How does a small protein grip a surface that mixes greasy side chains, charged groups and bare backbone? The site considered here, a set of strands and loops on the UPF0386 protein Bind_1628 from Beijerinckia indica subsp. indica, has all three. A binder must cover nonpolar surface without leaving buried polar groups short of partners.

The target sequence: MNISRSEQRVLHVLAQGGYVRHQRADNGRILDVLCFTRDGHVLADCTLEVFVKLRRKRLIESKASSPYRISDKGRRSVRAQLDNR

The starting design, an 80-residue minibinder: MSLKKYKIYFPPKAFKSEKEQEEFIEKLVEFLKSKGYKVEYLPDKSVIITGEDLFKELLDIVKFRRSQGIPKSFKYEEIQ

Predicted complex (target, then binder):
């Protein structure tokens, strides 16, 4: 699985307890996202494009319209990349 | 709906120099004022934003930072 550098940064933030808030249009499409760290920072690298790719790869997930958090698959992906250093 | 104040700080490590940091923040303040936000630039190089919708304000800051080619994080905290 190919994960870009920006996707990796977002996943690492989410693995540390971060989350992604989203805003939807009237038709239900996600218009915009913001990635928040556990420590009170906003990560500018989390563009909508990065978010969509992470969601398509099932590396992040949302329950009951809550903010997106790292999935089990996402956590495994972060660990595998650290092991390949 | 109540107005909230947020302090925004851009770490100096995100910039090549202190001058680049200051120029960025000055441009950001002008941009935010042009959008109608209530903005104060503080001597410690932080920015205070007053508003009702934190998501909209933070999103505009993120988009502005991205347009300037500075795609790193910034710190925010509510102070009211």

All structures and binding outcomes here come from computation, not experiment. Each variant is made from the best design so far, called the template, and compared with it. Residues belong to the binder unless marked as the target's.

## Variant 1

Q: Loop residue Pro71 grazes target Ala44 and Asp45, while strand residue Tyr76 lies against target Phe36, Gly40, His41 and Val42. Which way does affinity shift with lysine in place of Pro71 and phenylalanine in place of Tyr76?

A: Neither way; predicted affinity is about the same, and the template stays. Lys71 is as peripheral as the proline. Phe76 loses target His41 but keeps the other contacts, suggesting that the hydroxyl is dispensable.

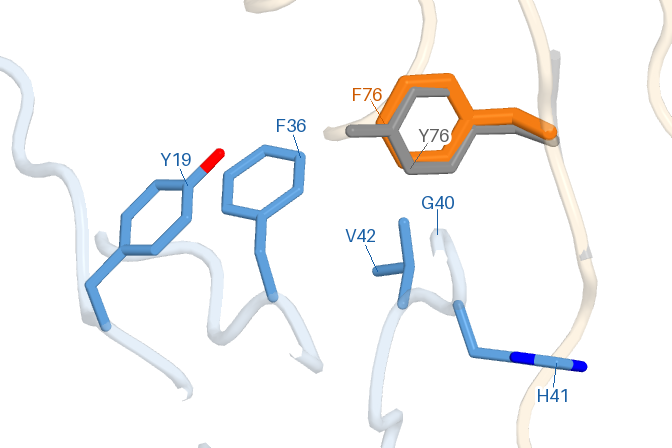
Phenylalanine (orange) in place of Tyr76 (gray), with target residues including Phe36, His41 and Val42 in blue. The close-ups each come from a single predicted structure, whose polar contacts are dashed; the description keeps to bonds found in a majority of the models.

## Variant 2

Q: Helix residue Glu20 has no lasting target contact, and Pro71 only a glancing one. Is complex formation favoured by lysine in place of Glu20 and tyrosine in place of Pro71?

A: Favoured, in the prediction, and both mutations enter the template. Tyr71 rests against target Asp45, while Lys20 makes no stable contact. The ring's greater reach probably helps, though neither mutation is tested alone.

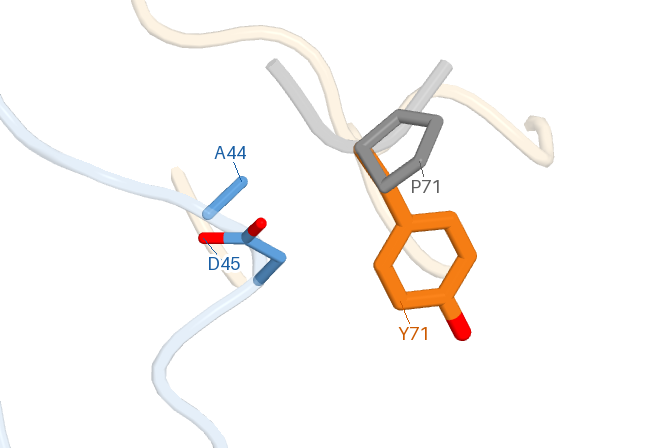
Tyrosine in place of Pro71, beside target Ala44 and Asp45.

## Variant 3

Q: Phe55, on the second helix, covers target Arg21, His22, Gln23 and Leu34, and loop residue Ser73 meets target Leu43. Do glutamate in place of Phe55 and tyrosine in place of Ser73 make a stronger partner?

A: No, a far weaker one is predicted. No reliable bound arrangement emerges, so there are no contacts to interpret. Trading a broad ring for a charge is a plausible cause.

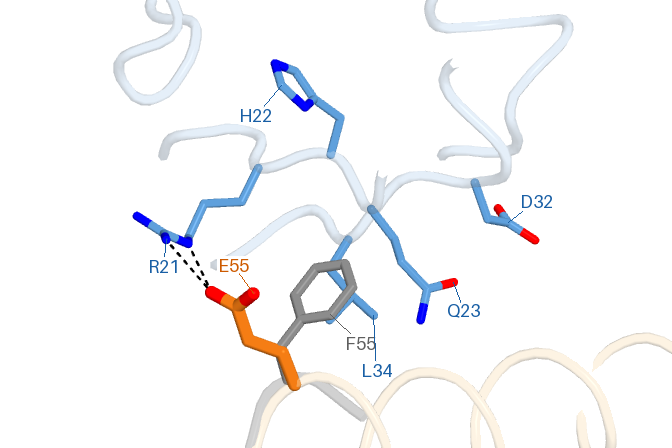
Glutamate in place of Phe55, with target Arg21, His22, Gln23 and Leu34.

## Variant 4

Q: Tyr71 touches target Asp45, and Tyr76 spans target Phe36 and Gly40 to Val42. Gain, loss or no change from arginine in place of Tyr71 and phenylalanine in place of Tyr76?

A: A predicted loss. Phe76 preserves its contacts, but Arg71 merely brushes the target loop, and Arg66 loses a hydrogen bond to target Cys46. Position 71 looks the likelier cause.

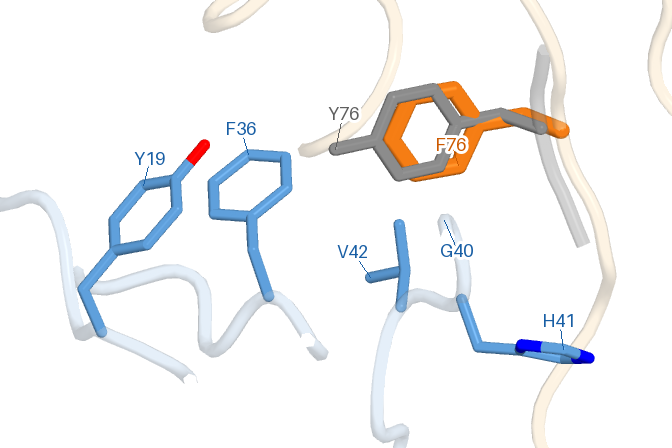
Phenylalanine in place of Tyr76, near target Phe36, His41 and Val42.

## Variant 5

Q: Helix residue Leu58 sits against target Phe36, and strand residue Phe74 pairs backbones with target Val42. Is it neutral to put glutamate in place of Leu58 and tyrosine in place of Phe74?

A: No, it is predicted to be highly detrimental. Tyr74 keeps the pairing, but Glu58 shifts to target Leu34, and Tyr76 loses its backbone hydrogen bond to target Gly40. A carboxylate probably suits this greasy patch poorly.

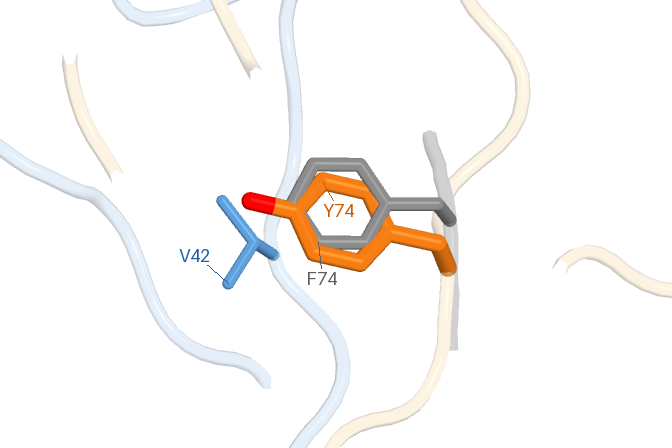
Tyrosine in place of Phe74, beside target Val42.

## Variant 6

Q: Helix residue Leu59 touches target Asp32 and Leu34. Strand residue Lys75 lies along target His41 and hydrogen-bonds to the backbone of target Asp39. Where does affinity go with tyrosine in place of Leu59 and leucine in place of Lys75?

A: Downward; predicted affinity drops sharply. The binder cannot be placed with confidence, so crowding at 59 and a lost polar contact at 75 are only guesses.

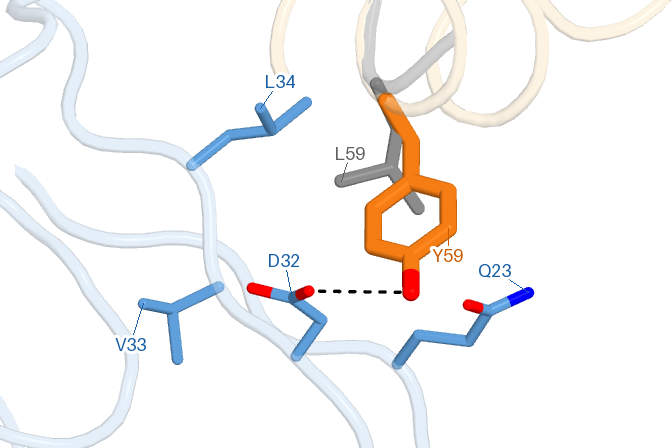
Tyrosine in place of Leu59, with target Gln23, Asp32 and Leu34.

## Variant 7

Q: Loop residue Lys13 makes no persistent target contact, and Ser73 touches target Leu43. Do glycine in place of Lys13 and proline in place of Ser73 favour or disfavour the complex?

A: They are predicted to favour it, and both are carried forward. Pro73 touches target His41 as well as Leu43, while Gly13 gains no contact. Proline may steady the loop leading into the pairing strand, though glycine could also contribute.

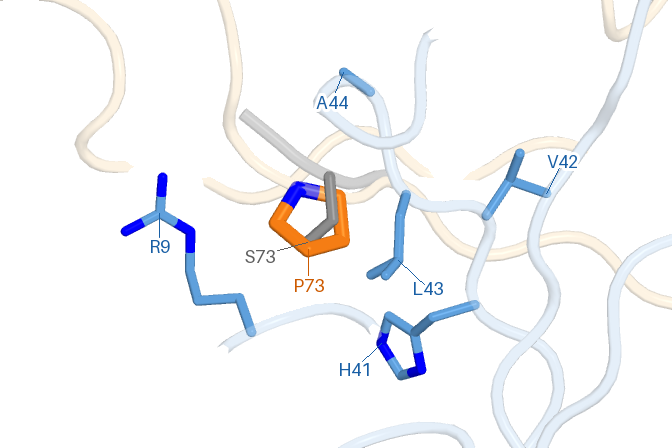
Proline in place of Ser73, near target His41, Val42 and Leu43.

## Variant 8

Q: Lys75 rests on target His41, and Tyr76 on target Phe36, Gly40 and Val42. Does the target get a stronger partner with tyrosine in place of Lys75 and phenylalanine in place of Tyr76?

A: No, a much weaker one, as modelled. Tyr75 spreads over target Asp39, Gly40 and His41, but Pro73 loses target Leu43. Since Phe76 keeps its contacts, suspicion falls on the bulkier ring at 75.

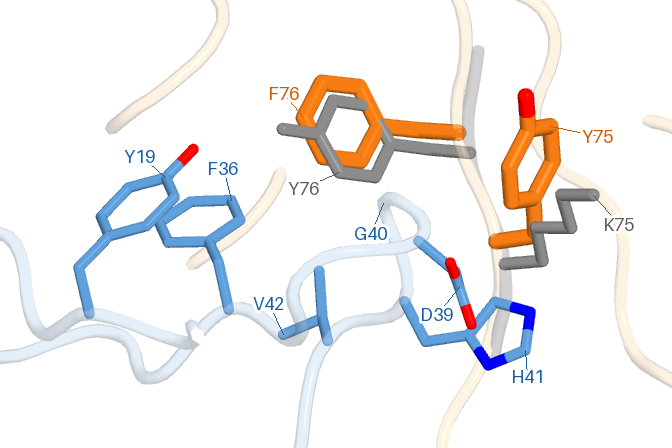
Tyrosine in place of Lys75 and phenylalanine in place of Tyr76, with target Phe36 and Asp39 to Val42.

## Variant 9

Q: Leu58 meets target Phe36, and Lys75 meets target His41. Gain, loss or no change from tyrosine in place of each?

A: A large predicted loss. Tyr58 adds target Leu34, and Tyr75 hydrogen-bonds to the backbone of target Asp39. However, Leu59 loses target Leu34 and Pro73 loses target His41, so the rings may be displacing their neighbours.

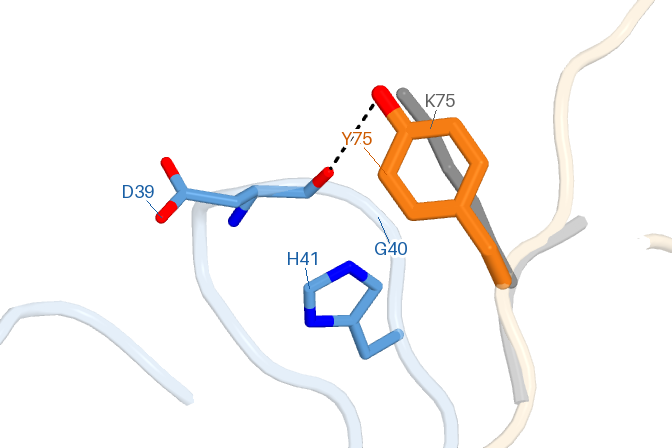
Tyrosine in place of Lys75, beside target Asp39, Gly40 and His41.

## Variant 10

Q: Tyr71 contacts target Asp45, and Tyr76 contacts target Phe36, Gly40 and Val42. Is phenylalanine in place of each neutral for binding?

A: Yes, about neutral in the prediction, so the template keeps its tyrosines. Both new rings hold the same contacts, implying that neither hydroxyl adds much.

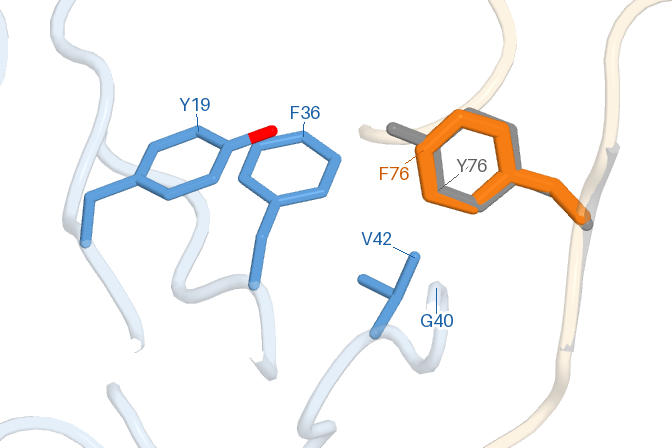
Phenylalanine in place of Tyr76, with target Tyr19, Phe36, Gly40 and Val42.

## Variant 11

Q: Neither loop residue Glu52 nor helix residue Arg65 touches the target consistently. How does affinity shift with aspartate in place of Glu52 and glutamine in place of Arg65?

A: Upward; predicted affinity rises, and the template takes both. Asp52 gains no contact, but Gln65 reaches target Ala44, Pro11 meets target His41, and Leu58 adds target Leu34. Meanwhile, Asp53 loses its salt bridge to target Arg21, and Tyr76 lets go of target Gly40. This mixed exchange offers no clear explanation.

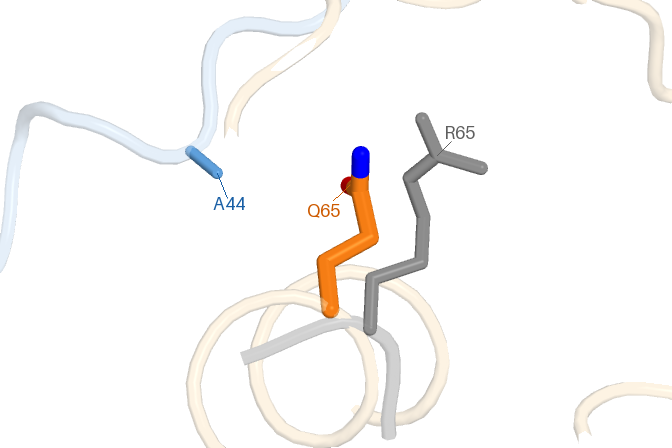
Glutamine in place of Arg65, beside target Ala44.

## Variant 12

Q: Loop residue Pro11 touches target His41, and Phe74 lies against target Val42. Is complex formation favoured by tyrosine in place of each?

A: Favoured, as computed, and both join the template. Tyr11 adds a hydrogen bond to target His41. Tyr74 holds target Val42, now joined by Leu58 and Val62, although Gln65 slips from target Ala44 and Tyr71 from target Asp45. The new bond and tighter nonpolar cluster may both help, and the result points to Glu58 as the trouble in variant 5.

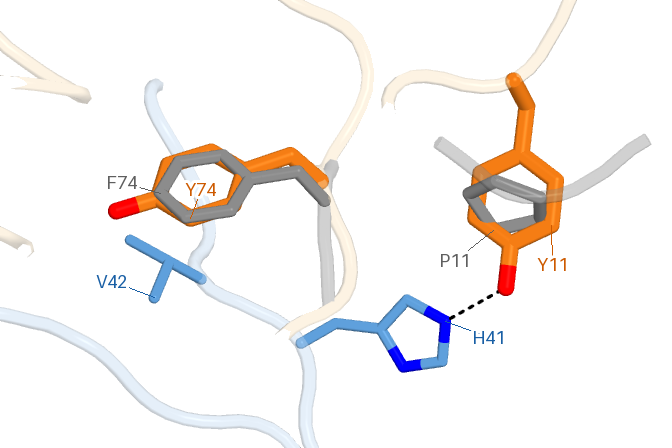
Tyrosines in place of Pro11 and Phe74, with target His41 and Val42.

## Variant 13

Q: Gln65 now just skims target Ala44, while Tyr74 presses on target Val42. Do asparagine in place of Gln65 and isoleucine in place of Tyr74 make a stronger partner?

A: No, a far weaker one is expected. Asn65 makes no lasting contact. Ile74 keeps the backbone pairing, but neither it nor Val62 packs against target Val42, suggesting that an aromatic ring holds this cluster together.

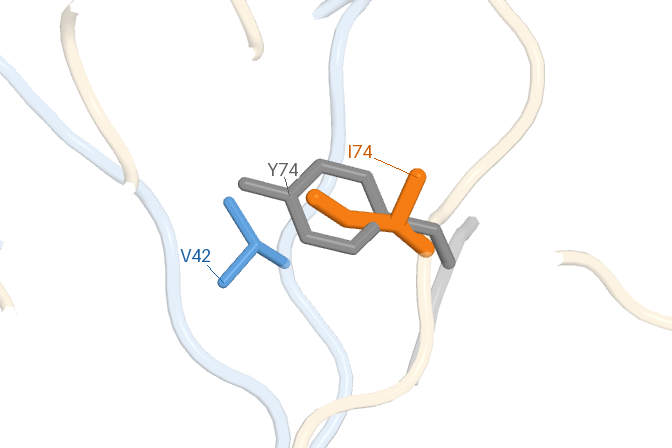
Isoleucine in place of Tyr74, beside target Val42.

## Variant 14

Q: Helix residue Arg66 hydrogen-bonds to the backbone of target Ala44 and Cys46, and Tyr74 covers target Val42. Gain, loss or no change from asparagine in place of Arg66 and leucine in place of Tyr74?

A: A predicted loss. Asn66 keeps only the bond to target Ala44, Leu74 keeps only its backbone pairing, and Tyr11 loses target His41. Both replacements may simply be too short.

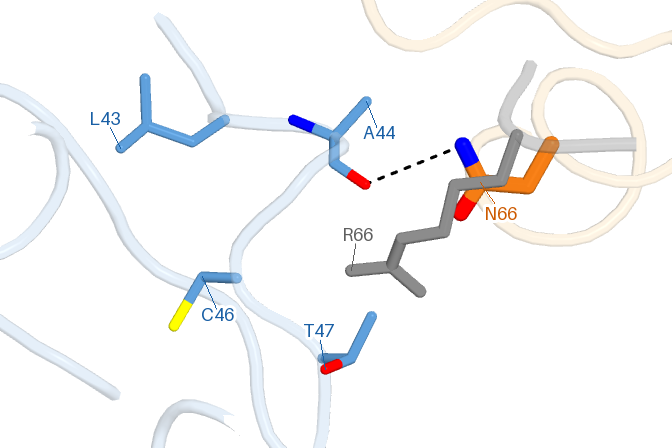
Asparagine in place of Arg66, near target Ala44, Cys46 and Thr47.

## Variant 15

Q: Tyr71 now rests on target Ala44, and Lys75 engages target Asp39 and His41. Is it neutral to put proline in place of Tyr71 and tyrosine in place of Lys75?

A: No, it is very detrimental to predicted binding. Pro71 hardly reaches the target, and Tyr75 touches target Gly40 and His41 without bonding to Asp39. Leu58 and Val62 also lose target Val42. Either mutation could be responsible, although every variant with Tyr75 has fared badly.

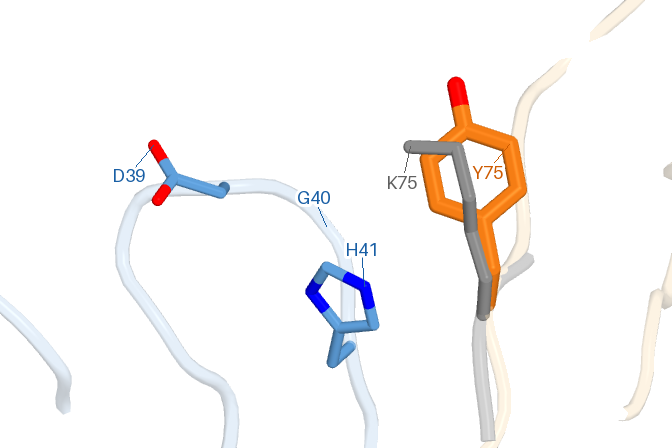
Tyrosine in place of Lys75, with target Asp39, Gly40 and His41.

## Variant 16

Q: Phe55 spans target Arg21 to Gln23 and Asp32 to Leu34, and Lys75 contacts target Asp39 and His41. Which way does affinity move with glutamine in place of Phe55 and asparagine in place of Lys75?

A: Downward; predicted affinity falls steeply. Gln55 makes only faint contact. Asn75 hydrogen-bonds to target His41, but Tyr11 loses its own bond there, as does Tyr76 with target Gly40. As in variant 3, removing the ring at 55 is probably costly.

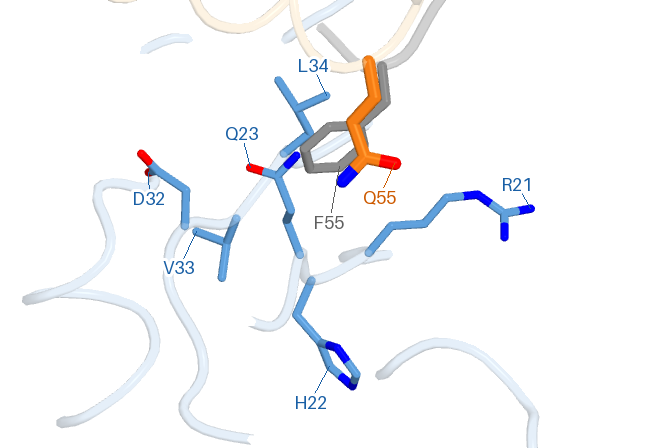
Glutamine in place of Phe55, with target Arg21 to Gln23 and Asp32 to Leu34.

## What the target wants

The best design is variant 12, with a confidently modelled interface and far better predicted binding than the start. It carries the new residues Tyr11, Gly13, Lys20, Asp52, Gln65, Tyr71, Pro73 and Tyr74.

Its sequence: MSLKKYKIYFYPGAFKSEKKQEEFIEKLVEFLKSKGYKVEYLPDKSVIITGDDLFKELLDIVKFQRSQGIYKPYKYEEIQ

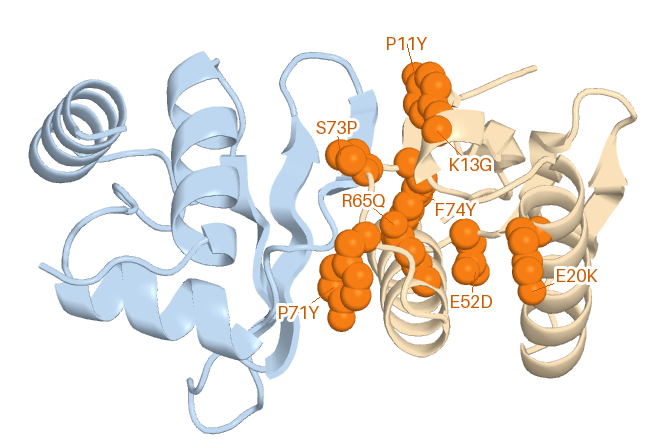
The final complex, with the target pale blue, the binder pale orange and side chains that differ from the start as orange spheres.

The predictions favour a helix and a strand working together, though paired mutations make individual preferences inferences. On the helix, they favour a broad ring at 55 and aliphatic residues at 58, 59 and 62 over target Leu34, Phe36 and Val42. Long basic side chains flank this patch: Lys63, never varied, forms a salt bridge with target Asp32, and Arg66 reaches the target's loop backbone.

On the strand, they favour backbone pairing with target Gly40 and Val42, phenylalanine or tyrosine at 74 and 76, and lysine between them. The loops do best with tyrosine at 11, an aromatic ring at 71 and proline at 73.

The predictions argue against polar replacements at 55, glutamate at 58, tyrosine at 58, 59 or 75, and aliphatic residues at 74. Extra contacts at one position are worth little if its neighbours lose theirs.